Client: My target is YtxJ, a bacillithiol system redox-active protein from Bacteroidota, or possibly one domain of it. I want to understand how a nanobody fits against it.

The target sequence is: MNKPYLASEDTLSEIRIQSHSDNVPGVFIFKHSTRCSISSMALRRFLEVMENMQTPYYILLVIENRILSNAVSETFSVIHQSPQVLWIKNGECIKNTSHLEITSSWLLECIKKQLLA

The starting nanobody is: QVQLVETGGGLVQPGGSLRLSCTASGFTGRIYLTTWYRQAPGKQRELVAVIDNNDGWTNYTDSVRGRFTISRDNTKNMVYLQMNSLKPEDTAVYYCNVGLRNSWGQGTQVTVSS

The two are predicted to dock like this:
Amino acid sequence: MNKPYLASEDTLSEIRIQSHSDNVPGVFIFKHSTRCSISSMALRRFLEVMENMQTPYYILLVIENRILSNAVSETFSVIHQSPQVLWIKNGECIKNTSHLEITSSWLLECIKKQLLA
Amino acid sequence: QVQLVETGGGLVQPGGSLRLSCTASGFTGRIYLTTWYRQAPGKQRELVAVIDNNDGWTNYTDSVRGRFTISRDNTKNMVYLQMNSLKPEDTAVYYCNVGLRNSWGQGTQVTVSS
């Protein structure tokens, strides 16, 4: 099964639209550096939560997509980090975290905050 | 393939109590959240209660807060919904689920009527 990648402006537009849906807690973007072991470890934790929870997510490969990675930072007014998770709801990044703070607990708190809100 | 089995429903008078049970099988990996939903006739399925399987955090929809309690028995991998002070508006089919999955068991009917 192929994982969803954010590799085009069209996909970024689709993410913003999806983030307005009341049926999901939002859409998560993981900025991944393929040459960084910290990023690879964080991605593994991220995928376990997102897949088991069936929460919408996308992976942006930051080295391979530098222009798009910069566009994400500008669009959502979030300083670029790698690894980084952005939580998109209603077209806005409402929370982000990076590096060692990308934990299962952090992701679950985002999801829980939207349940029964 | 995940399979969800709900039990414990029945007919009860207003003010009565029921305890629903949920088993989930056939999935790989860790279960982070377990949920209870309900669907009344002609209504959309609504989230009723949620429990975090690791730290025990819970939350409830306002209409059941203080009356329903979600709990988990980690040794048996079972999740329960204790329903007290039942009202006719609690009449629904109750479903459990894991995470935010959009696949459902058969549910268990709860009918609150005098």

Where is the site?

Consultant: It spans two largely helical stretches of the target, E48 to Q54 and S104 to L116. Numbering is sequential along each chain, with no antibody scheme. Structures and outcomes are all computed rather than measured, with each effect resting on a model's score for the predicted interface.

Client: The first mutant is N59V with G99D. Nanobody N59 in CDR2 rests on target L116, and G99 in CDR3 grazes target M53.

Consultant: The predicted effect is strongly negative. The model cannot place this mutant reliably, so there are no contacts to interpret. A charge beside the nonpolar methionine may be costly, but either mutation could be responsible.

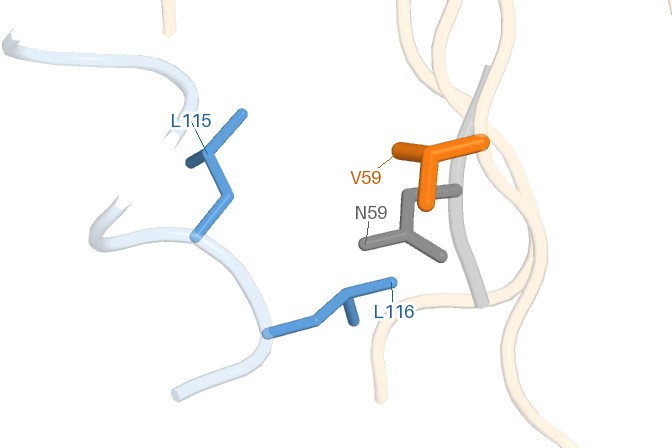
N59V near target L115 and L116, with the old side chain gray, the new one orange and target residues blue. In every panel, a dashed line is a polar contact in that particular model; the description keeps to bonds found in a majority of the models.

Client: What about R30Y, Y32F and D55Q? In CDR1, R30's backbone hydrogen-bonds to target N52, while Y32 hydrogen-bonds to target E48 and lies against V49, N52, M53 and L108. D55 in CDR2 forms a salt bridge with target K112, near the like-charged E109.

Consultant: This is far inferior by the score, with no dependable pose. Phenylalanine lacks the hydroxyl and glutamine the charge, but their effects cannot be separated from R30Y's.

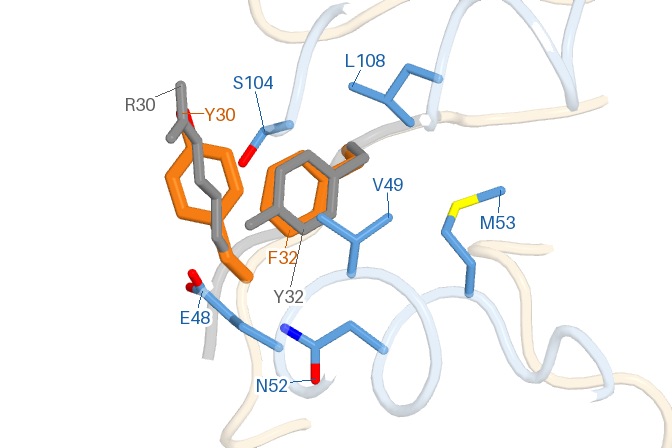
Y32F and R30Y, laid onto the earlier pose, near target E48, V49, N52 and L108.

Client: Next come R30N, L33F and N102G. Nanobody R30 has that backbone bond, L33 sits against target M53 and K112, and N102 has no steady partner.

Consultant: They are predicted to weaken binding greatly, and the placement is again uncertain. A ring at 33 might crowd the interface, though that is a guess.

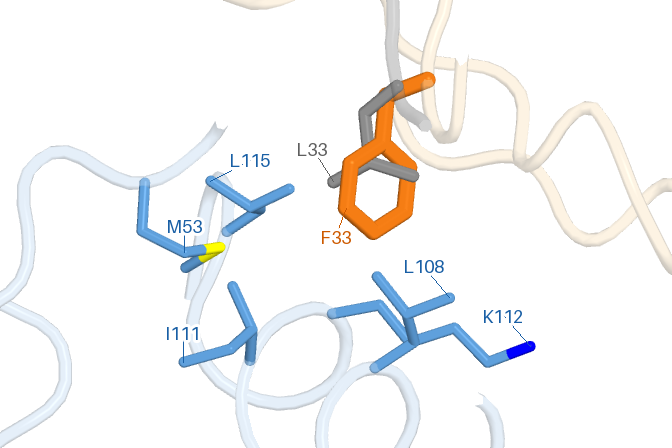
L33F among target M53, L108, K112 and L115.

Client: Suppose R30N comes with D55T and L100I. Besides the contacts of R30 and D55, this involves CDR3's L100, which touches target P25 and L115 and shares a backbone hydrogen bond with M53.

Consultant: That is predicted to be deleterious. N30 bonds to target E48 and N102 to target Q54, but T55 only brushes K112. I100 touches M53 and L115 without the backbone bond, and Y32 leaves M53. The new bonds apparently fail to repay those losses.

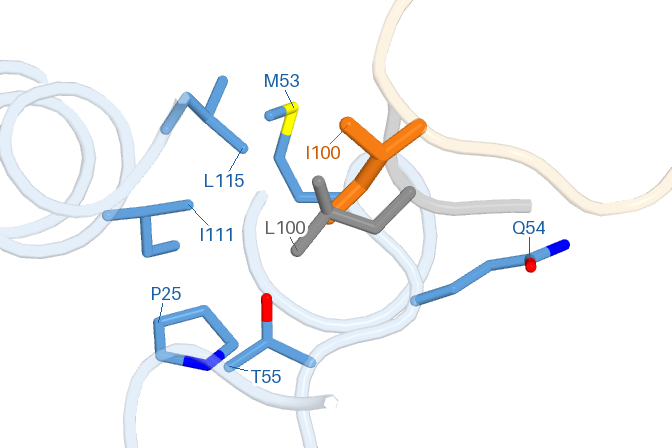
L100I beside target P25, M53 and L115.

Client: And T28V, D52L and L100I? Nanobody T28 skims target N52, nanobody D52 lies against target K112 in a salt bridge, and L100 holds M53 and L115.

Consultant: Predicted binding weakens sharply, and no trustworthy arrangement emerges. Leucine cannot pair with lysine's charge, which is one plausible cause.

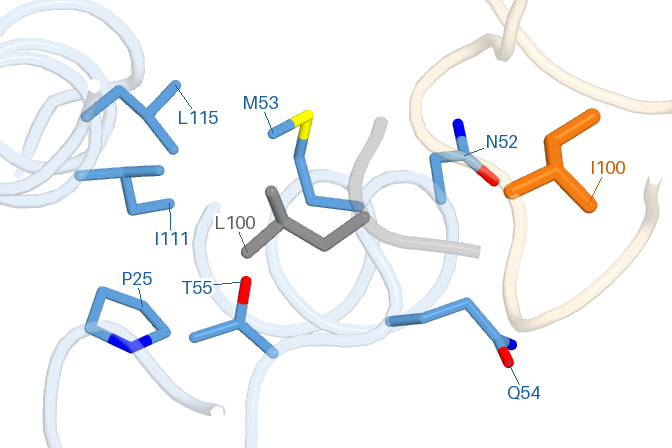
L100I, superimposed on the earlier pose, near target P25, M53 and L115.

Client: How do D52N, N59F and L100Q fare? The old residues meet target K112, L116 and L115, respectively.

Consultant: The predicted effect is heavily negative, with the docking unresolved. Asparagine keeps aspartate's shape without its charge, and glutamine brings a polar group to a greasy patch. Either could hurt, as could the bulk at 59.

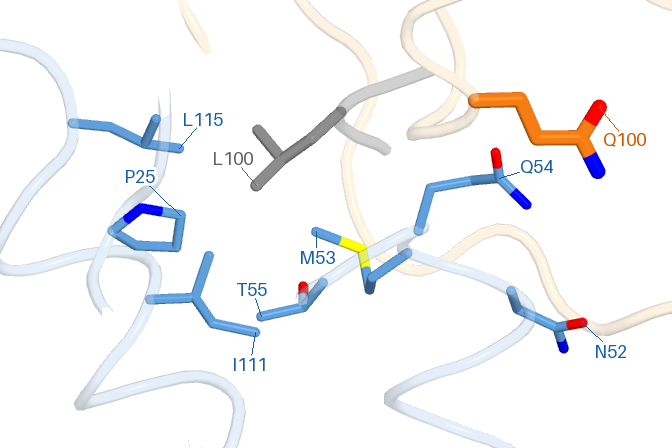
L100Q, overlaid on the earlier pose, near target P25, M53 and L115.

Client: Take T28Q, Y32L and L100Y. T28 is marginal at target N52, Y32 spans target E48 to L108, and L100 reaches P25 and L115.

Consultant: By the score, this mutant is inferior. Q28 stays marginal, and Y100 keeps leucine's contacts while adding target I111. L32 retains V49, N52 and L108 but loses E48 and M53, suggesting that leucine covers this surface less well than a ring.

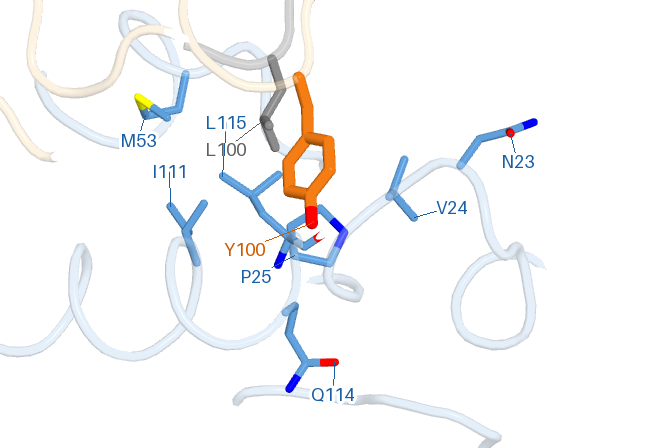
L100Y near target P25, M53, I111 and L115.

Client: What of G29R, D52G and G99Y? The two glycines lightly touch target N52 and M53, and nanobody D52 pairs with K112.

Consultant: They are predicted to weaken binding. R29 meets target N52, Y99 reaches I111 and L115, and nanobody V50 and W57 replace framework L47 on L115. However, the D52 salt bridge, Y32's bond to E48 and L100's backbone bond all disappear. Extra packing seems insufficient compensation.

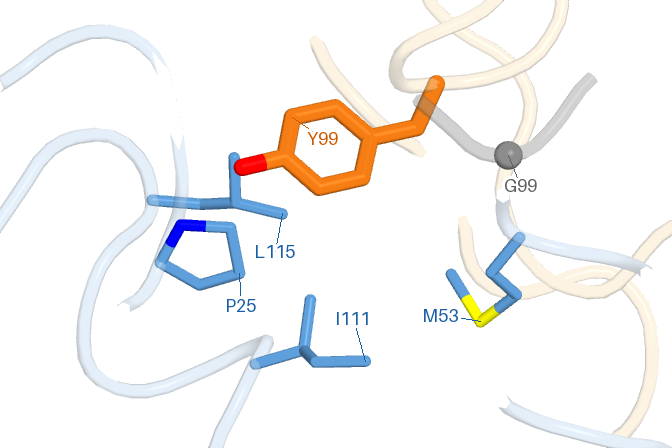
G99Y near target M53, I111 and L115.

Client: Now consider G99N and R101L in CDR3. G99 hardly reaches target M53, and R101 lies against target Q54.

Consultant: The predicted effect is positive, making this the best design so far. N99 hydrogen-bonds to the backbone of target N52 and touches M53, while L101 covers both M53 and Q54. Nanobody V50 gains L115 and W57 gains K113, although the R30 and Y32 hydrogen bonds and L100's contact with P25 go. Enclosing the methionine more fully probably helps, but the mutations share the credit.

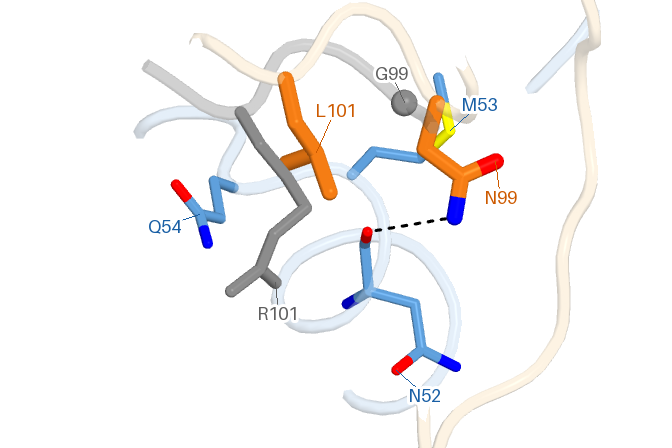
R101L and G99N beside target N52, M53 and Q54.

Client: From that design, what do N53H, N99G and L101R do? Nanobody N53 has no steady contact, while N99 and L101 flank target M53.

Consultant: The result is inferior by the score. H53 finds no partner, and G99 and R101 return to their sparser contacts, although L100 shows its P25 contact and backbone bond again. This supports the value of the N99 and L101 pair, which stays.

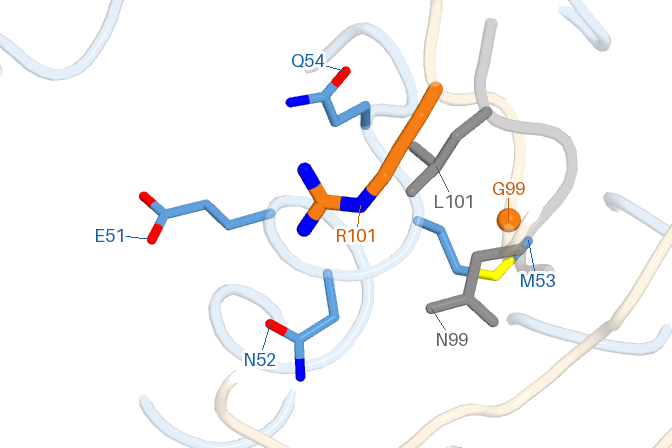
L101R and N99G near target N52, M53 and Q54.

Client: Then L33F, N59G and L100R? L33 touches target M53 and K112, N59 touches L116, and L100 touches M53 and L115.

Consultant: This is predicted to be highly deleterious. F33 adds L108 and L115, and R100 bonds to the backbone of target N23. Yet G59 nearly loses L116, D55 loses its salt bridge, and nanobody D52 no longer lies against K112 and nears target E109. Disturbed charge pairing may outweigh the added contacts.

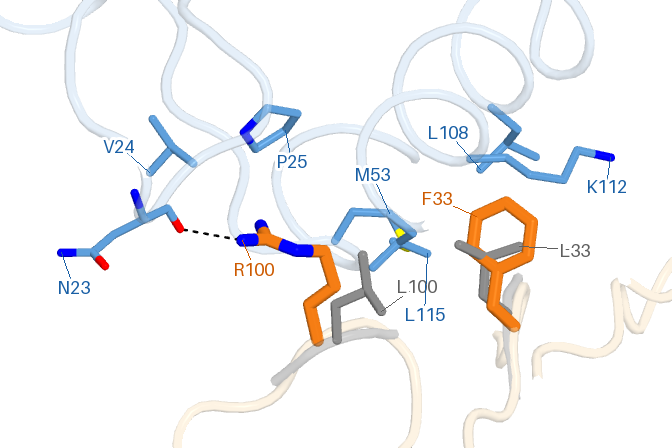
L100R and L33F near target N23, M53, K112 and L115.

Client: How about G29L and L100V? G29 grazes target N52, and L100 rests on M53 and L115.

Consultant: A large negative effect is predicted. The nanobody adopts a different pose, with V100 on target I17 and H20 and L29 lacking steady contact. Valine may be too short to anchor the original site, though G29L could also distort CDR1.

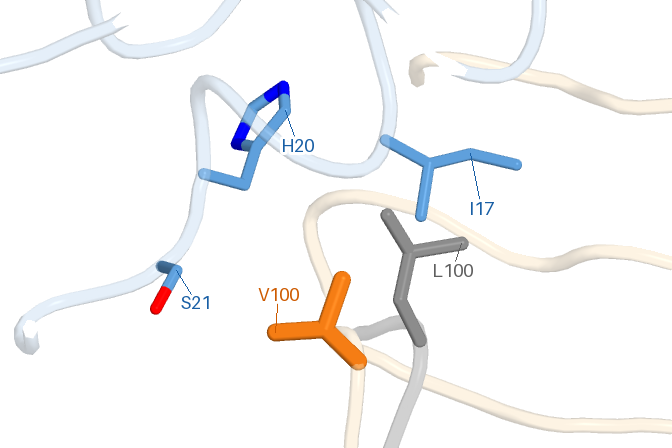
L100V near target I17, H20 and S21, with the old binder laid onto the new pose.

Client: And D52G with L101F? Nanobody D52 pairs with K112, and L101 covers target M53 and Q54.

Consultant: That ranks as far inferior by the score. G52 makes no steady contact, F101 trades M53 for target N52, and W57 loses K113. Giving up both the salt bridge and some methionine coverage is the likely cost.

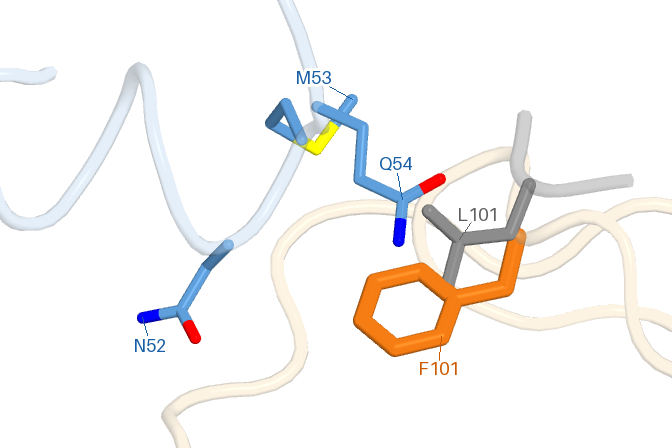
L101F beside target N52, M53 and Q54.

Client: What happens with Y32W, D52R and N59S? Y32 now sits on target V49, N52, M53 and L108, with nanobody D52 on K112 and N59 on L116.

Consultant: They are predicted to weaken binding severely, leaving no credible pose. Arginine would face a like charge in K112, and tryptophan may be oversized.

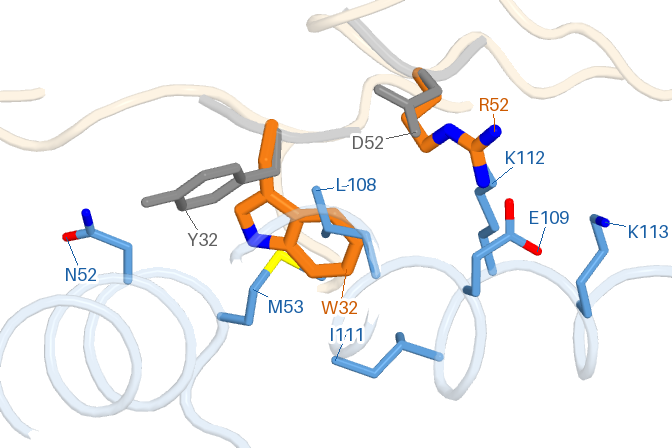
Y32W and D52R, placed on the earlier pose, near target M53, L108 and K112.

Client: Next are D55E, N59V and N99K. D55 pairs with target K112, N59 touches L116, and N99 bonds to target N52's backbone.

Consultant: The mutant is predicted to be very deleterious, and its position is unsettled. Glutamate keeps the charge but changes its reach, while lysine may not reproduce asparagine's short hydrogen bond. Neither explanation is isolated.

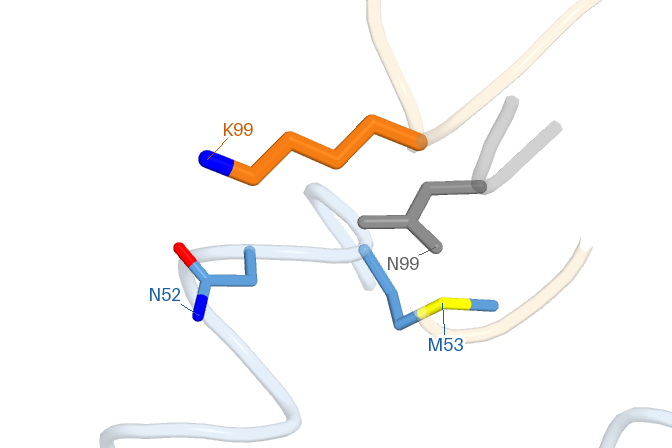
N99K, mapped onto the earlier pose, near target N52 and M53.

Client: What about Y32F, D52A and L101W? Y32 lies between target V49 and L108, nanobody D52 engages K112, and L101 covers M53 and Q54.

Consultant: Here the predicted effect is negative. F32 adds contact with target E48, and W101 and R30 hydrogen-bond to target N52. But W101 leaves M53, A52 scarcely reaches K112, and L33 loses that lysine too. The weaker hold on K112 is a likely reason.

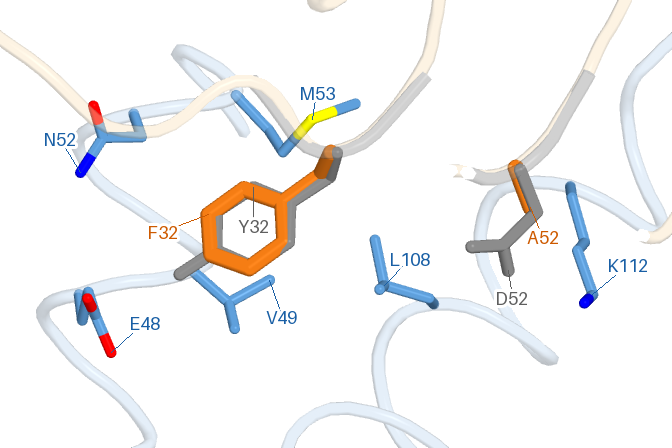
Y32F and D52A near target E48, M53, L108 and K112.

Client: Consider G29H, L33P and N54W. G29 brushes target N52, L33 touches M53 and K112, and nanobody N54 just reaches L108.

Consultant: The score puts this far below the best design so far, with no reliable placement. Proline restricts the backbone and might reshape CDR1, while both other mutations add bulk.

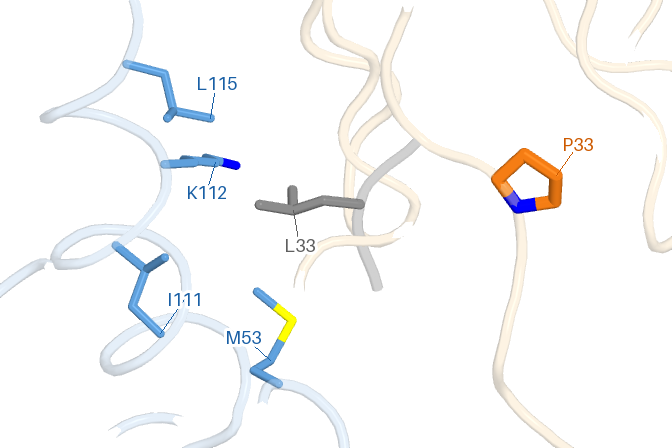
L33P, set onto the earlier pose, near target M53, K112 and L115.

Client: And R30K, Y32F and N53L? R30 only skims target E48 and N52, Y32 rests on V49, N52, M53 and L108, and nanobody N53 has no steady partner.

Consultant: These are predicted to strengthen binding, and this becomes the best design so far. F32 keeps tyrosine's contacts and adds E48, while K30 stays peripheral and L53 has no steady contact. Tyrosine's hydrogen bond was already gone, so its hydroxyl may be dispensable. The contacts explain little of the gain, and Y32F also appears in unfavorable mutants.

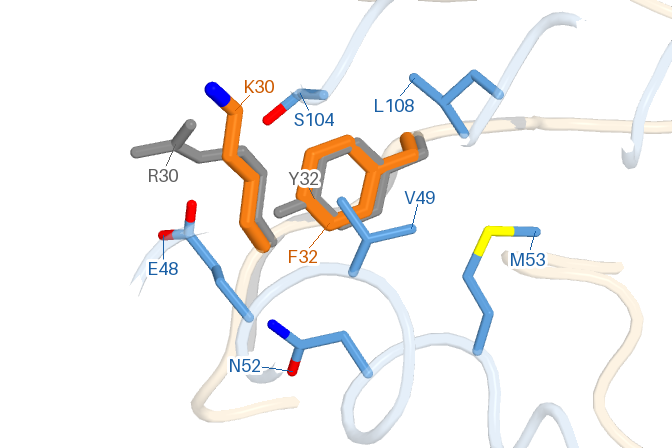
Y32F and R30K near target E48, V49, N52 and L108.

Client: From there, what do F32A and D52Y do? F32 covers target E48, V49, N52, M53 and L108, and nanobody D52 pairs with K112.

Consultant: The predicted effect is strongly negative, with no convincing pose. Removing both the ring and the charge probably strips away two anchors.

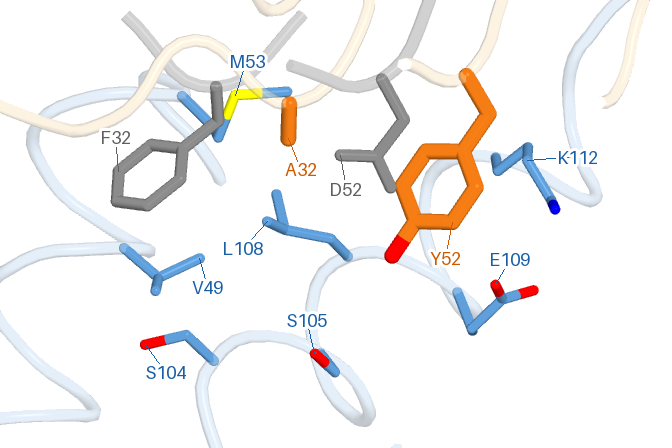
F32A and D52Y near target V49, M53, L108 and K112.

Client: Which design comes out best overall?

Consultant: The one carrying R30K, Y32F, N53L, G99N and R101L. It is far superior to the start by the score, and its predicted interface is confident.

Its sequence is: QVQLVETGGGLVQPGGSLRLSCTASGFTGKIFLTTWYRQAPGKQRELVAVIDLNDGWTNYTDSVRGRFTISRDNTKNMVYLQMNSLKPEDTAVYYCNVNLLNSWGQGTQVTVSS

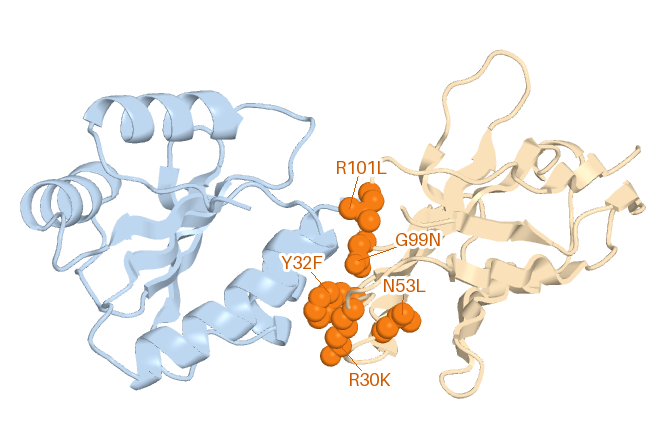
The final complex, with the target pale blue, the nanobody pale orange and side chains differing from the start as orange spheres.

Client: So what does this target want from a binder?

Consultant: The predictions favor nonpolar coverage around target M53: phenylalanine at nanobody position 32, also reaching V49 and L108, and leucines at 33, 100 and 101. Asparagine at 99 adds a hydrogen bond to target N52's backbone.

They also favor aspartates at nanobody 52 and 55 pairing with target K112, with W57 alongside. Nanobody L47, V50 and N59 cover the target's L115 and L116 patch, and nanobody N54 bonds to target S105.

Avoid removing those acidic charges or shrinking the ring at 32, and be wary of replacing L33, N59 or L100, since every mutant doing so ranks lower. Mutations always come in groups here, so these preferences are inferences, but added contacts elsewhere never make up for a lost K112 salt bridge in these predictions.